# Fitting an antibody to a TPR repeat surface

The binder covers a largely helical surface of a TPR repeat-containing protein from Oscillatoriales. Acidic and amide side chains lie between two nonpolar patches, one of proline, tyrosine and leucines, the other of tryptophan and phenylalanine. The binder is an antibody Fv. All structures and binding effects here are model predictions, and experiments might show otherwise.

Target sequence: MLSSRRSQKKKVASKTDPISHYRHLLQASPNNPDLHQELGQLLHSQGQTQLAIAHYQKAIDLQPGPVHLWFYRNLGEAMVTDEHSRRP

Starting design: VH: EVQLVESGGGLVQPGGSLRLSCAASGYEFDFSYAHWVRQAPGKGLEWIGGIRPLIGYKIFSPKFKGRFTISADTSKNTAYLQMNSLRAEDTAVYYCARHFVPTPNIYWGQGTLVTVSS VL: DIQMTQSPSSLSASVGDRVTITCRASSSDIRNYVHWYQQKPGKAPKLLIYSDTNLQSGVPSRFSGSRSGTDFTLTISSLQPEDFATYYCQQSYGYSEPWTFGQGTKVEIK

Folding the sequences together gives this model.
């Protein structure tokens, strides 16, 4: 996707960076659990697993009362990924 | 303005396959999520599954897992629903619905009719 | 899995009536992600209320949503002729999580 668009349009790297976009949204709404969860998924997909874990945990912590196991799924997958990358 | 156009519907025989497309315009960046929802004639709305196109993350209703698959092409801002082993009960209007973080808005296409009949 | 049980399945009412439609979630772990839609024949669903109580832009103020525990309610304070439609509730935990729809409520004018 990005490579073909880069060949037709000049890069606008700072405005198309998804991580920067979510960080900007979080500056306006730092306690939005959905933003933390979505940024965590993006960070995990890019291999930034420790940062992803932090955001997933924050998303869970920001939700009142008991949360469905669905919210723990992303955290669990990231923790498994991190454990495997730490084992030589 | 965000617009969603579903295509690929039509008449198909039982056991056949169809691929539906949901092309988005008016916002070309990958901060959307795509969901497929169907509605049989005279019936309610039924969620099929969803995808986060930027990273390929997918989730399905257990009812459809195995026969239907969801994919996306982020270079075309398009999501797909691949339907295999079609049955008469799959006859429905198929909607694409997309939403963007952090807004609560959910944008729906007009729907595409799939008719499974001999 | 969360099930959304919507009631009634249909109702008849007169213009000016107060109409109440209820959805009940099967689990108490629902968050502020119950949405309400209006659907007219041959059209896609239209979002009315998002996150339990918030009125979508451009939707008349006679529509309101409320929540008590696992019971979610859509209210039309004074039914108008253009409000004939089927109404659905929808639950989601977030943007990349499963959706669940209620069975729908058809509102007909007498």
């Amino acid at each position: 996707m990005l490579s073909s668009r880069r060949s037709q349009k000049k890069k606008v790297a700072s405005k198309t960076d998804p991580i920067s976009h979510y960080r900007h949204l979080l500056q306006a709404s730092p306690n939005n659990p959905d933003l933390h969860q979505e940024l965590g998924q993006l960070l995990h997909s890019q291999g930034q697993t420790q940062l992803a874990i932090a955001h997933y945990q924050k998303a869970i912590d920001l939700q009142p009362g008991p949360v469905h196991l669905w919210f723990y799924r992303n955290l669990g997958e990231a923790m498994v990924t991190d454990e495997h990358s730490r084992r030589p | 303005e965000v617009q969603l156009v579903e295509s690929g519907g039509g008449l198909v025989q039982p056991g056949g396959s169809l691929r539906l497309s949901c092309a988005a315009s008016g916002y070309e960046f990958d901060f959307s999520y795509a969901h497929w929802v169907r509605q049989a004639p005279g019936k309610g709305l039924e969620w099929i599954g969803g995808i986060r196109p930027l990273i390929g993350y997918k989730i399905f209703s257990p009812k459809f897992k195995g026969r239907f698959t969801i994919s996306a092409d982020t270079s075309k801002n398009t999501a797909y629903l691949q339907m295999n082993s079609l049955r008469a009960e799959d006859t429905a209007v198929y909607y694409c619905a997309r939403h963007f973080v952090p807004t609560p808005n959910i944008y729906w296409g007009q729907g595409t009719l799939v008719t499974v009949s001999s | 899995d969360i099930q959304m049980t919507q009631s009634p399945s249909s109702l008849s009412a007169s213009v000016g009536d107060r109409v109440t439609i209820t959805c009940r979630a099967s689990s108490s772990d629902i968050r502020n992600y119950v949405h309400w839609y209006q659907q007219k024949p041959g059209k896609a669903p239209k979002l009315l209320i998002y996150s339990d109580t918030n009125l979508q832009s451009g939707v008349p103020s006679r529509f309101s949503g409320s929540r008590s525990g696992t019971d979610f309610t859509l209210t039309i304070s004074s039914l108008q002729p253009e409000d004939f439609a089927t109404y659905y509730c929808q639950q989601s935990y977030g943007y990349s999580e499963p959706w669940t729809f209620g069975q729908g409520t058809k509102v007909e004018i007498k």

Numbering is sequential along each chain. Binder residues are marked heavy or light, and unmarked residues belong to the target. Each mutant is made from and compared with the parent sequence, the best design so far, which changes only when a mutant ranks better.

## The heavy loops and the light-chain rim

Problem 1. Heavy Arg52 forms a salt bridge with Glu38 and hydrogen-bonds to its backbone, Tyr22 and Gln41. Heavy Leu54 and Ile55 cover Pro18, Gln41, Leu42 and Ser45, while light Arg31 grazes Gln63, Pro64 and Pro66. What follows from heavy R52H, L54D and I55A with light R31L?

Solution. The mutant ranks far worse and has no reliable pose. Removing a polar network and its neighbouring nonpolar cover is a plausible cause, though no single replacement can be blamed.

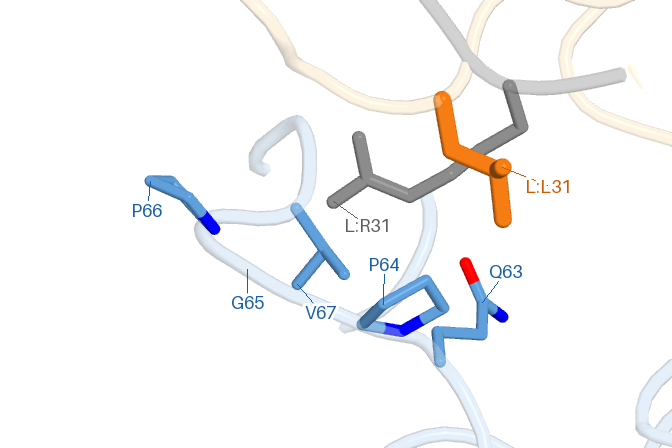
Light R31L is laid onto the parent's pose near Gln63 and Pro66, with the old side chain gray, the new orange and the target blue. Each close-up shows one of several predicted models, with close polar atoms joined by dashes; the description keeps to bonds found in a majority of the models.

Problem 2. What does heavy R52Y do alone, replacing the arginine that links Tyr22, Glu38 and Gln41?

Solution. Predicted affinity is far lower, and the binder cannot be placed with confidence. A rigid, neutral phenol probably cannot reproduce arginine's several hydrogen bonds.

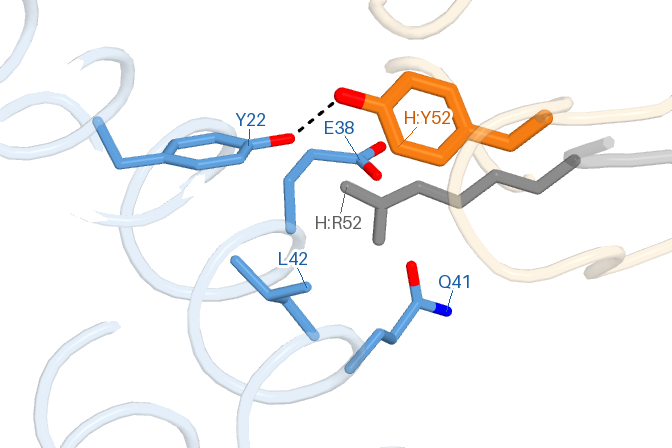
Heavy R52Y is shown with Tyr22, Glu38, Gln41 and Leu42.

Problem 3. Heavy Phe31, in CDR-H1, rests against Pro18, His21 and Tyr22. How does heavy F31Y fare?

Solution. Predicted affinity is about the same. The tyrosine keeps only the His21 contact, yet the site appears to accept either ring.

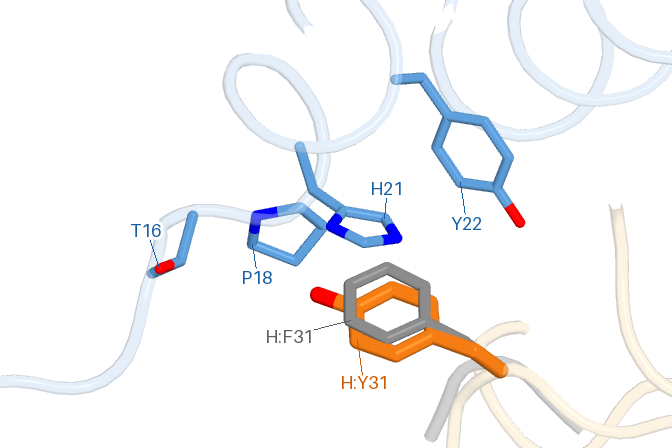
Heavy F31Y appears beside Pro18, His21 and Tyr22.

Problem 4. Heavy Leu54 touches Pro18 and Leu42, heavy Ile59 meets Trp70, and heavy Pro102 meets Leu25. Light Ser96 brushes Glu38 and Gln41. What happens with heavy L54M, I59L and P102Y plus light S96R?

Solution. The modelled interaction gets much weaker. No dependable pose emerges, so crowding by the larger tyrosine and arginine is only a guess.

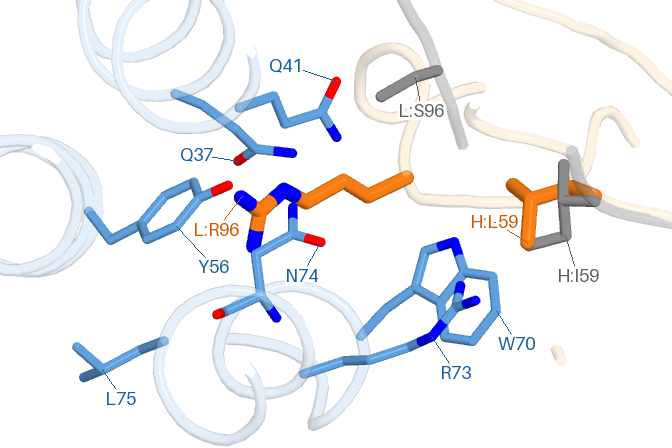
Light S96R and heavy I59L are laid onto the parent's pose near Gln37, Gln41 and Trp70.

Problem 5. Heavy Tyr57 hydrogen-bonds to Arg73, and light Arg31 skims the loop around Pro66. Light Tyr93 bonds to His68 and lies against Trp70 and Phe71, while light Tyr95 covers Asp34 and Glu38. What is the effect of heavy Y57H with light R31Q, Y93L and Y95V?

Solution. The mutant ranks about level with the parent sequence. Heavy His57 only grazes Gln41, but light Gln31 bonds to the Pro66 backbone. Light Leu93 keeps Trp70 and Phe71, and light Val95 keeps Asp34 and Glu38, so gains and losses may cancel.

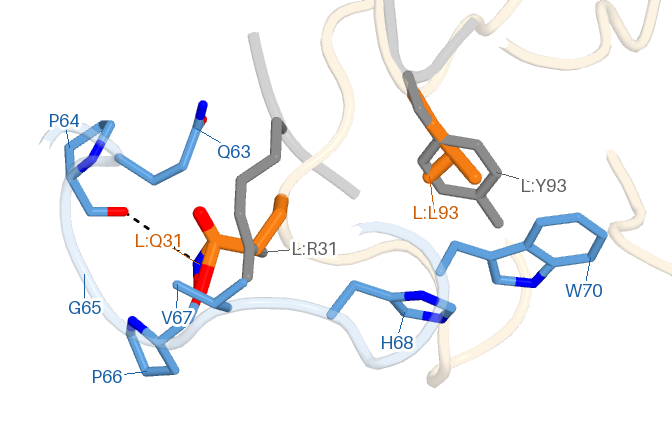
Light R31Q and Y93L are shown near Pro66, His68 and Trp70, with the old binder laid onto the new pose.

Problem 6. Heavy Y57Q replaces only the tyrosine bonded to Arg73. How does the prediction respond?

Solution. The modelled interaction is essentially unchanged. The glutamine bonds to Gln41 instead, and light Tyr93 loses its bond to His68, suggesting that neither original bond is essential.

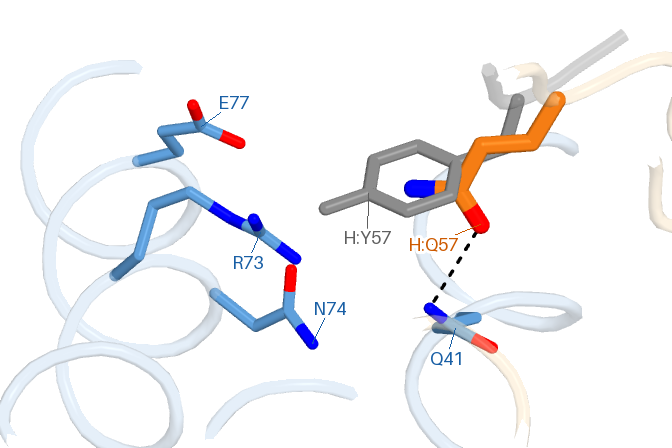
Heavy Y57Q is drawn with Gln41, Arg73, Asn74 and Glu77.

Problem 7. Heavy Tyr33 and Arg52 both bond to Glu38, heavy Ile55 covers Gln41, Leu42 and Ser45, and light Tyr93 meets His68, Trp70 and Phe71. What comes of heavy Y33R, R52T and I55V with light Y93N?

Solution. This is a poorer predicted binder, with an uncertain pose. An arginine at heavy 33 apparently does not compensate for the one removed, at least among these replacements.

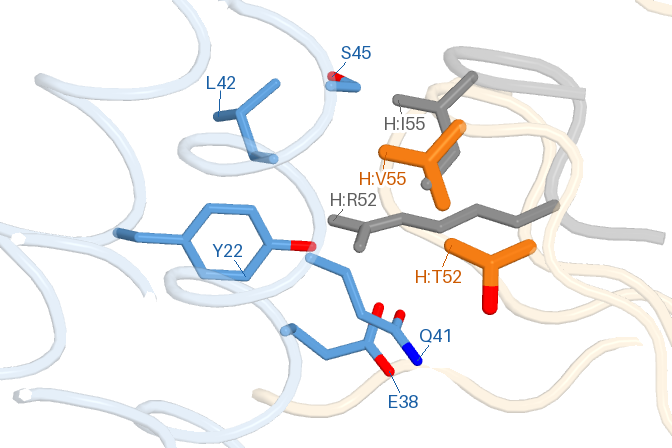
Heavy I55V and R52T appear with Tyr22, Glu38, Leu42 and Ser45.

## CDR-L3 and the loops around Glu38

Problem 8. Light Ser92, in CDR-L3, has no steady contact with the target. What does light S92Y do?

Solution. Predicted affinity increases, and this mutant becomes the parent sequence. The tyrosine makes no lasting contact either. Elsewhere, heavy Val101 gains Asp34 and heavy Arg52 loses its salt bridge. These contacts do not explain the gain, which may come indirectly from loop shape.

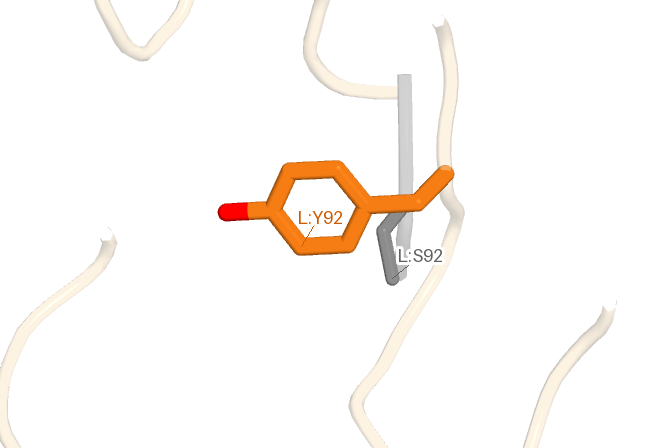
Light S92Y is shown with no target residue close enough to draw.

Problem 9. Light Tyr93 now leans on His68 alone. How does light Y93D compare?

Solution. It ranks worse, although the aspartate hydrogen-bonds to His68 and the salt bridge from heavy Arg52 returns. In this setting, the polar bonds may not repay the lost ring packing.

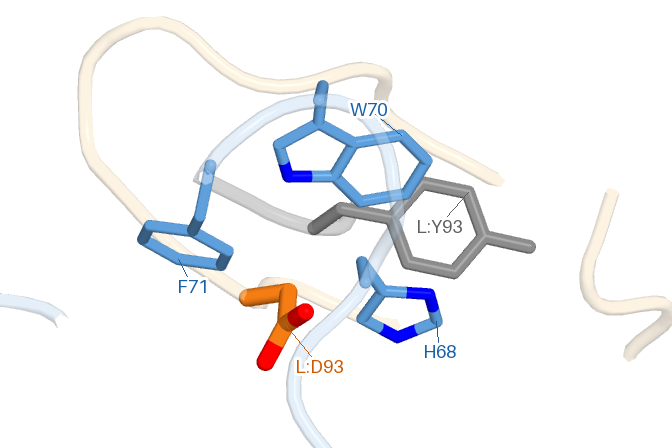
Light Y93D is drawn with His68, Trp70 and Phe71.

Problem 10. Heavy Tyr33 bonds to Glu38, and heavy Val101 touches Asp34, Leu35 and Glu38. Light Ile30 grazes His68, and light Glu97 rests on Trp70. What results from heavy Y33L and V101L with light I30T and E97I?

Solution. Predicted affinity decreases. Heavy Leu101 keeps the same partners and light Ile97 adds Phe71, but heavy Leu33 scarcely reaches Glu38. Leucine cannot hydrogen-bond to the carboxylate, a loss that may outweigh the added packing.

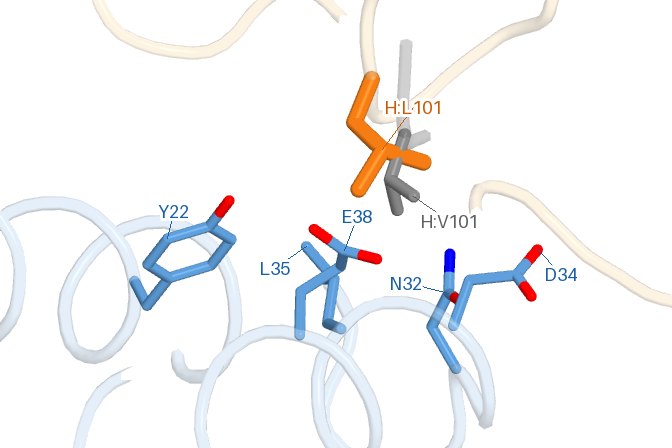
Heavy V101L is shown among Tyr22, Asp34, Leu35 and Glu38.

Problem 11. Heavy Phe31 covers Pro18, His21 and Tyr22, and heavy Tyr33 bonds to Glu38. Light Tyr33 brushes Pro64, and light Tyr93 touches His68. Where do heavy F31Y and Y33H with light Y33A and Y93M leave the design?

Solution. The modelled interaction gets stronger, and all four replacements enter the parent sequence. Heavy Tyr31 keeps the old ring's partners, heavy His33 preserves the Glu38 bond, and light Met93 reaches Trp70 and Phe71. Heavy Arg52 regains its salt bridge, while heavy Val101 loses Asp34, Leu35 and Glu38. Flexible methionine may suit the aromatic patch, but the credit belongs to the set.

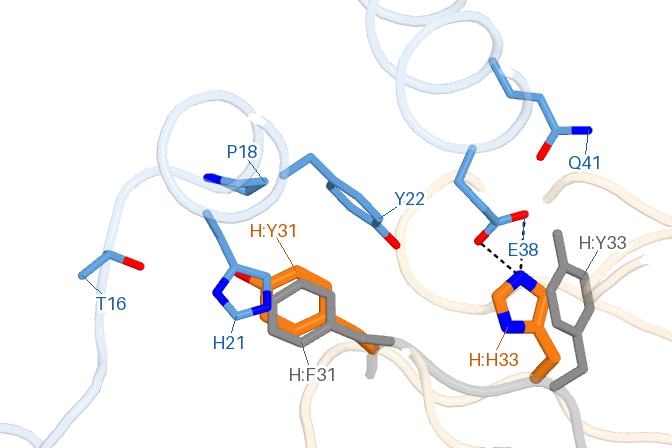
Heavy F31Y and Y33H appear with Pro18, His21, Tyr22 and Glu38.

## CDR-H3 and the light loops

Problem 12. Heavy His33 bonds to Glu38, heavy Tyr57 touches Gln41, and heavy Val101 touches Tyr22. Light Ser96 now hydrogen-bonds to Glu38 and Gln41. What follows from heavy H33Y, Y57Q and V101P with light S96L?

Solution. The result is a far poorer predicted binder with no trustworthy pose. Leucine cannot make serine's side-chain bonds, which is one possible cause among the four replacements.

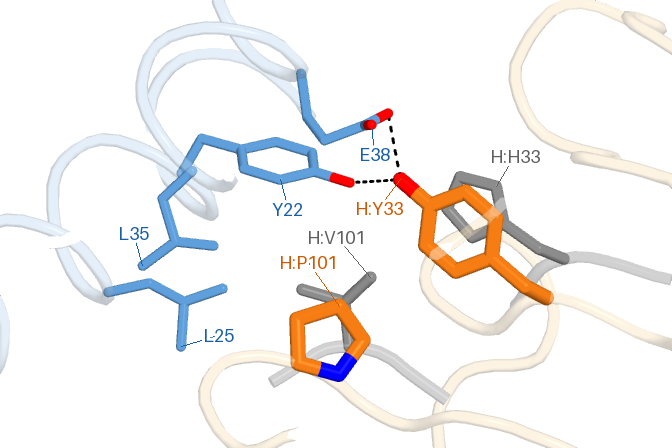
Heavy H33Y and V101P are drawn with Tyr22, Leu25, Leu35 and Glu38.

Problem 13. Light Arg31 now forms a salt bridge with Asp34 and bonds to Gln63. Light Met93 covers Trp70 and Phe71, light Glu97 skims Gln37, Trp70 and Asn74, and heavy Tyr57 meets Gln41. How do heavy Y57E and light R31F, M93D and E97S fare?

Solution. Predicted affinity is lower. Heavy Glu57 bonds to Gln41, light Phe31 meets Pro64 and the Pro66 backbone, and light Asp93 and Ser97 both contact His68. These gains may fail to offset the lost charge pair with Asp34 and the methionine's packing.

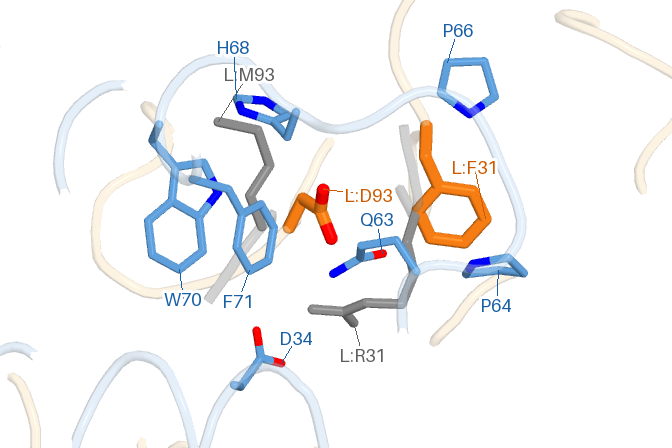
Light R31F and M93D are shown with Asp34, Pro64, His68 and Trp70.

Problem 14. Heavy Val101 touches Tyr22, and light Met93 covers Trp70 and Phe71. Light Gly94 grazes Asp34, and light Asn54 has no regular partner. What happens with heavy V101P and light N54T, M93D and G94D?

Solution. The mutant ranks better and becomes the parent sequence. The pose shifts: heavy Pro101 lies against Asp34 and Glu38, heavy Phe100 gains Tyr22 and Leu25, and heavy Pro102 trades Leu25 for a backbone hydrogen bond to Asn32. None of the new light residues holds a steady contact. Proline may stiffen CDR-H3 in a useful shape, but heavy V101P and light M93D each also occur in poorer mutants, so their value probably depends on context.

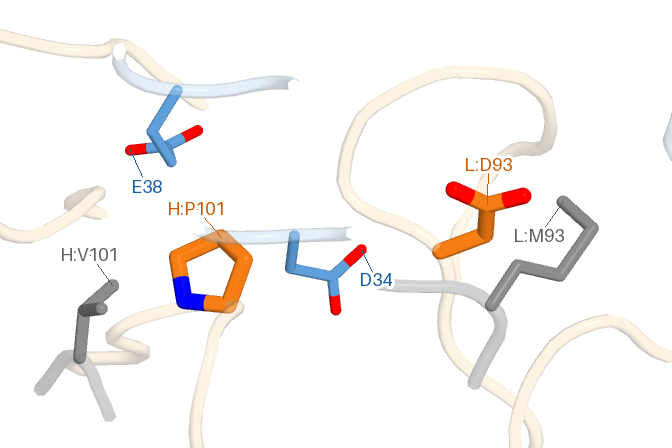
Heavy V101P and light M93D appear with Asp34 and Glu38, with the old binder laid onto the new pose.

## The contacts around Tyr22 and Glu38

Problem 15. Heavy Arg52 pairs with the Glu38 carboxylate and hydrogen-bonds to Tyr22 and the Glu38 backbone. What does heavy R52K do?

Solution. Predicted affinity decreases sharply. Lysine keeps the salt bridge but loses the other contacts. Charge alone therefore seems insufficient, and the site probably needs arginine's flat guanidinium group, which donates hydrogen bonds in several directions.

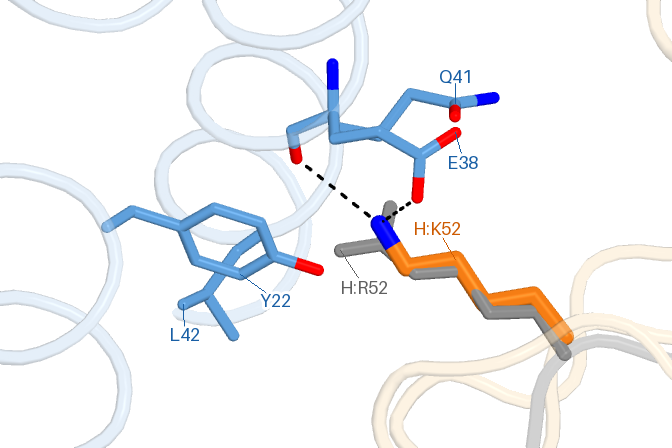
Heavy R52K is drawn with Tyr22, Glu38, Gln41 and Leu42.

Problem 16. Heavy Tyr31 covers Pro18, His21 and Tyr22, and heavy Phe100 covers Tyr22 and Leu25. Light Asn32 brushes Asp34, while light Tyr95 bonds to Glu38 and touches Gln37, Gln41, Trp70 and Phe71. What comes of heavy Y31F and F100Y with light N32G and Y95F?

Solution. The modelled interaction gets far weaker, and the pose moves. Heavy Phe31 keeps its patch and adds Thr16, but heavy Tyr100 only grazes His21 and light Phe95 retains just Gln37. Heavy Pro102 loses its Asn32 bond, and light Asp94 sits near the like charge of Asp34. Adding a hydroxyl at a nonpolar contact while removing one that bonds to Glu38 may unseat the binder, though neither change is tested alone.

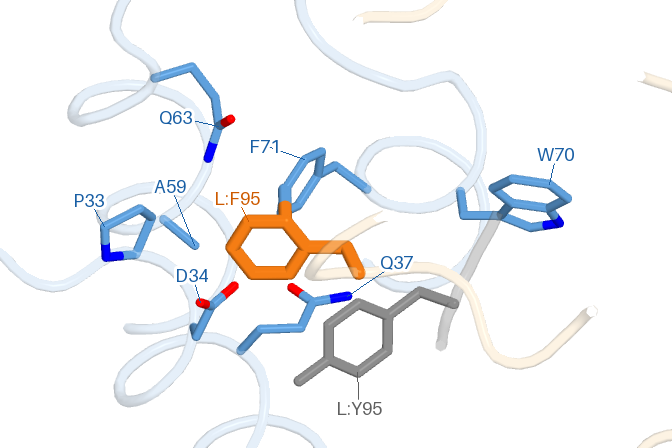
Light Y95F is shown with Asp34, Gln37, Trp70 and Phe71.

## The whole interface

The best design is the mutant of Problem 14, a far better predicted binder than the start, with a confidently modelled interface. It carries heavy F31Y, Y33H and V101P, and light Y33A, N54T, S92Y, Y93D and G94D.

Final design: VH: EVQLVESGGGLVQPGGSLRLSCAASGYEFDYSHAHWVRQAPGKGLEWIGGIRPLIGYKIFSPKFKGRFTISADTSKNTAYLQMNSLRAEDTAVYYCARHFPPTPNIYWGQGTLVTVSS VL: DIQMTQSPSSLSASVGDRVTITCRASSSDIRNAVHWYQQKPGKAPKLLIYSDTTLQSGVPSRFSGSRSGTDFTLTISSLQPEDFATYYCQQYDDYSEPWTFGQGTKVEIK

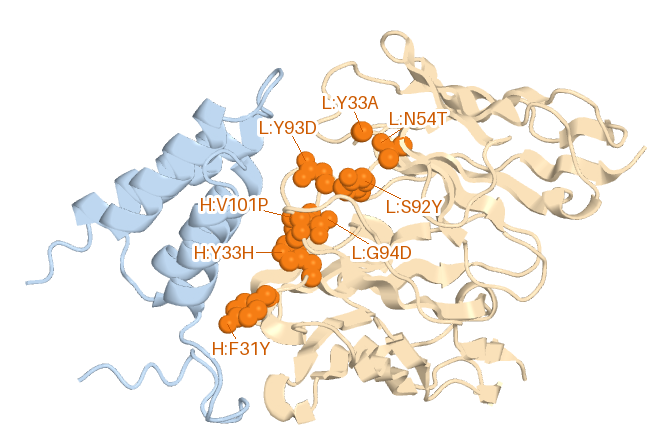
The final complex shows the target in pale blue and the binder in pale orange, with side chains that differ from the start as orange spheres.

The predictions favor surrounding Glu38 with hydrogen-bond donors. Arginine at heavy 52 has the clearest support, since both single replacements rank far worse. Histidine or tyrosine at heavy 33 and, in the final pose, tyrosine at light 95 complete the group, while arginine at light 31 pairs with Asp34.

Around this polar centre, the predictions favor close packing: an aromatic ring at heavy 31, aliphatic side chains at heavy 54 and 55 over Leu42, phenylalanine at heavy 100 against Tyr22 and Leu25, and prolines at heavy 101 and 102. The ring of light Tyr95 covers Trp70 and Phe71. Most of these preferences are inferred from combined replacements, whereas tyrosine at light 92 helps on its own, apparently indirectly.

The changes to avoid, by these predictions, are replacing heavy Arg52, even with lysine, and exchanging the current hydrogen-bond partners of Glu38 for nonpolar side chains. A pose that brings a binder carboxylate close to Asp34 also calls for caution.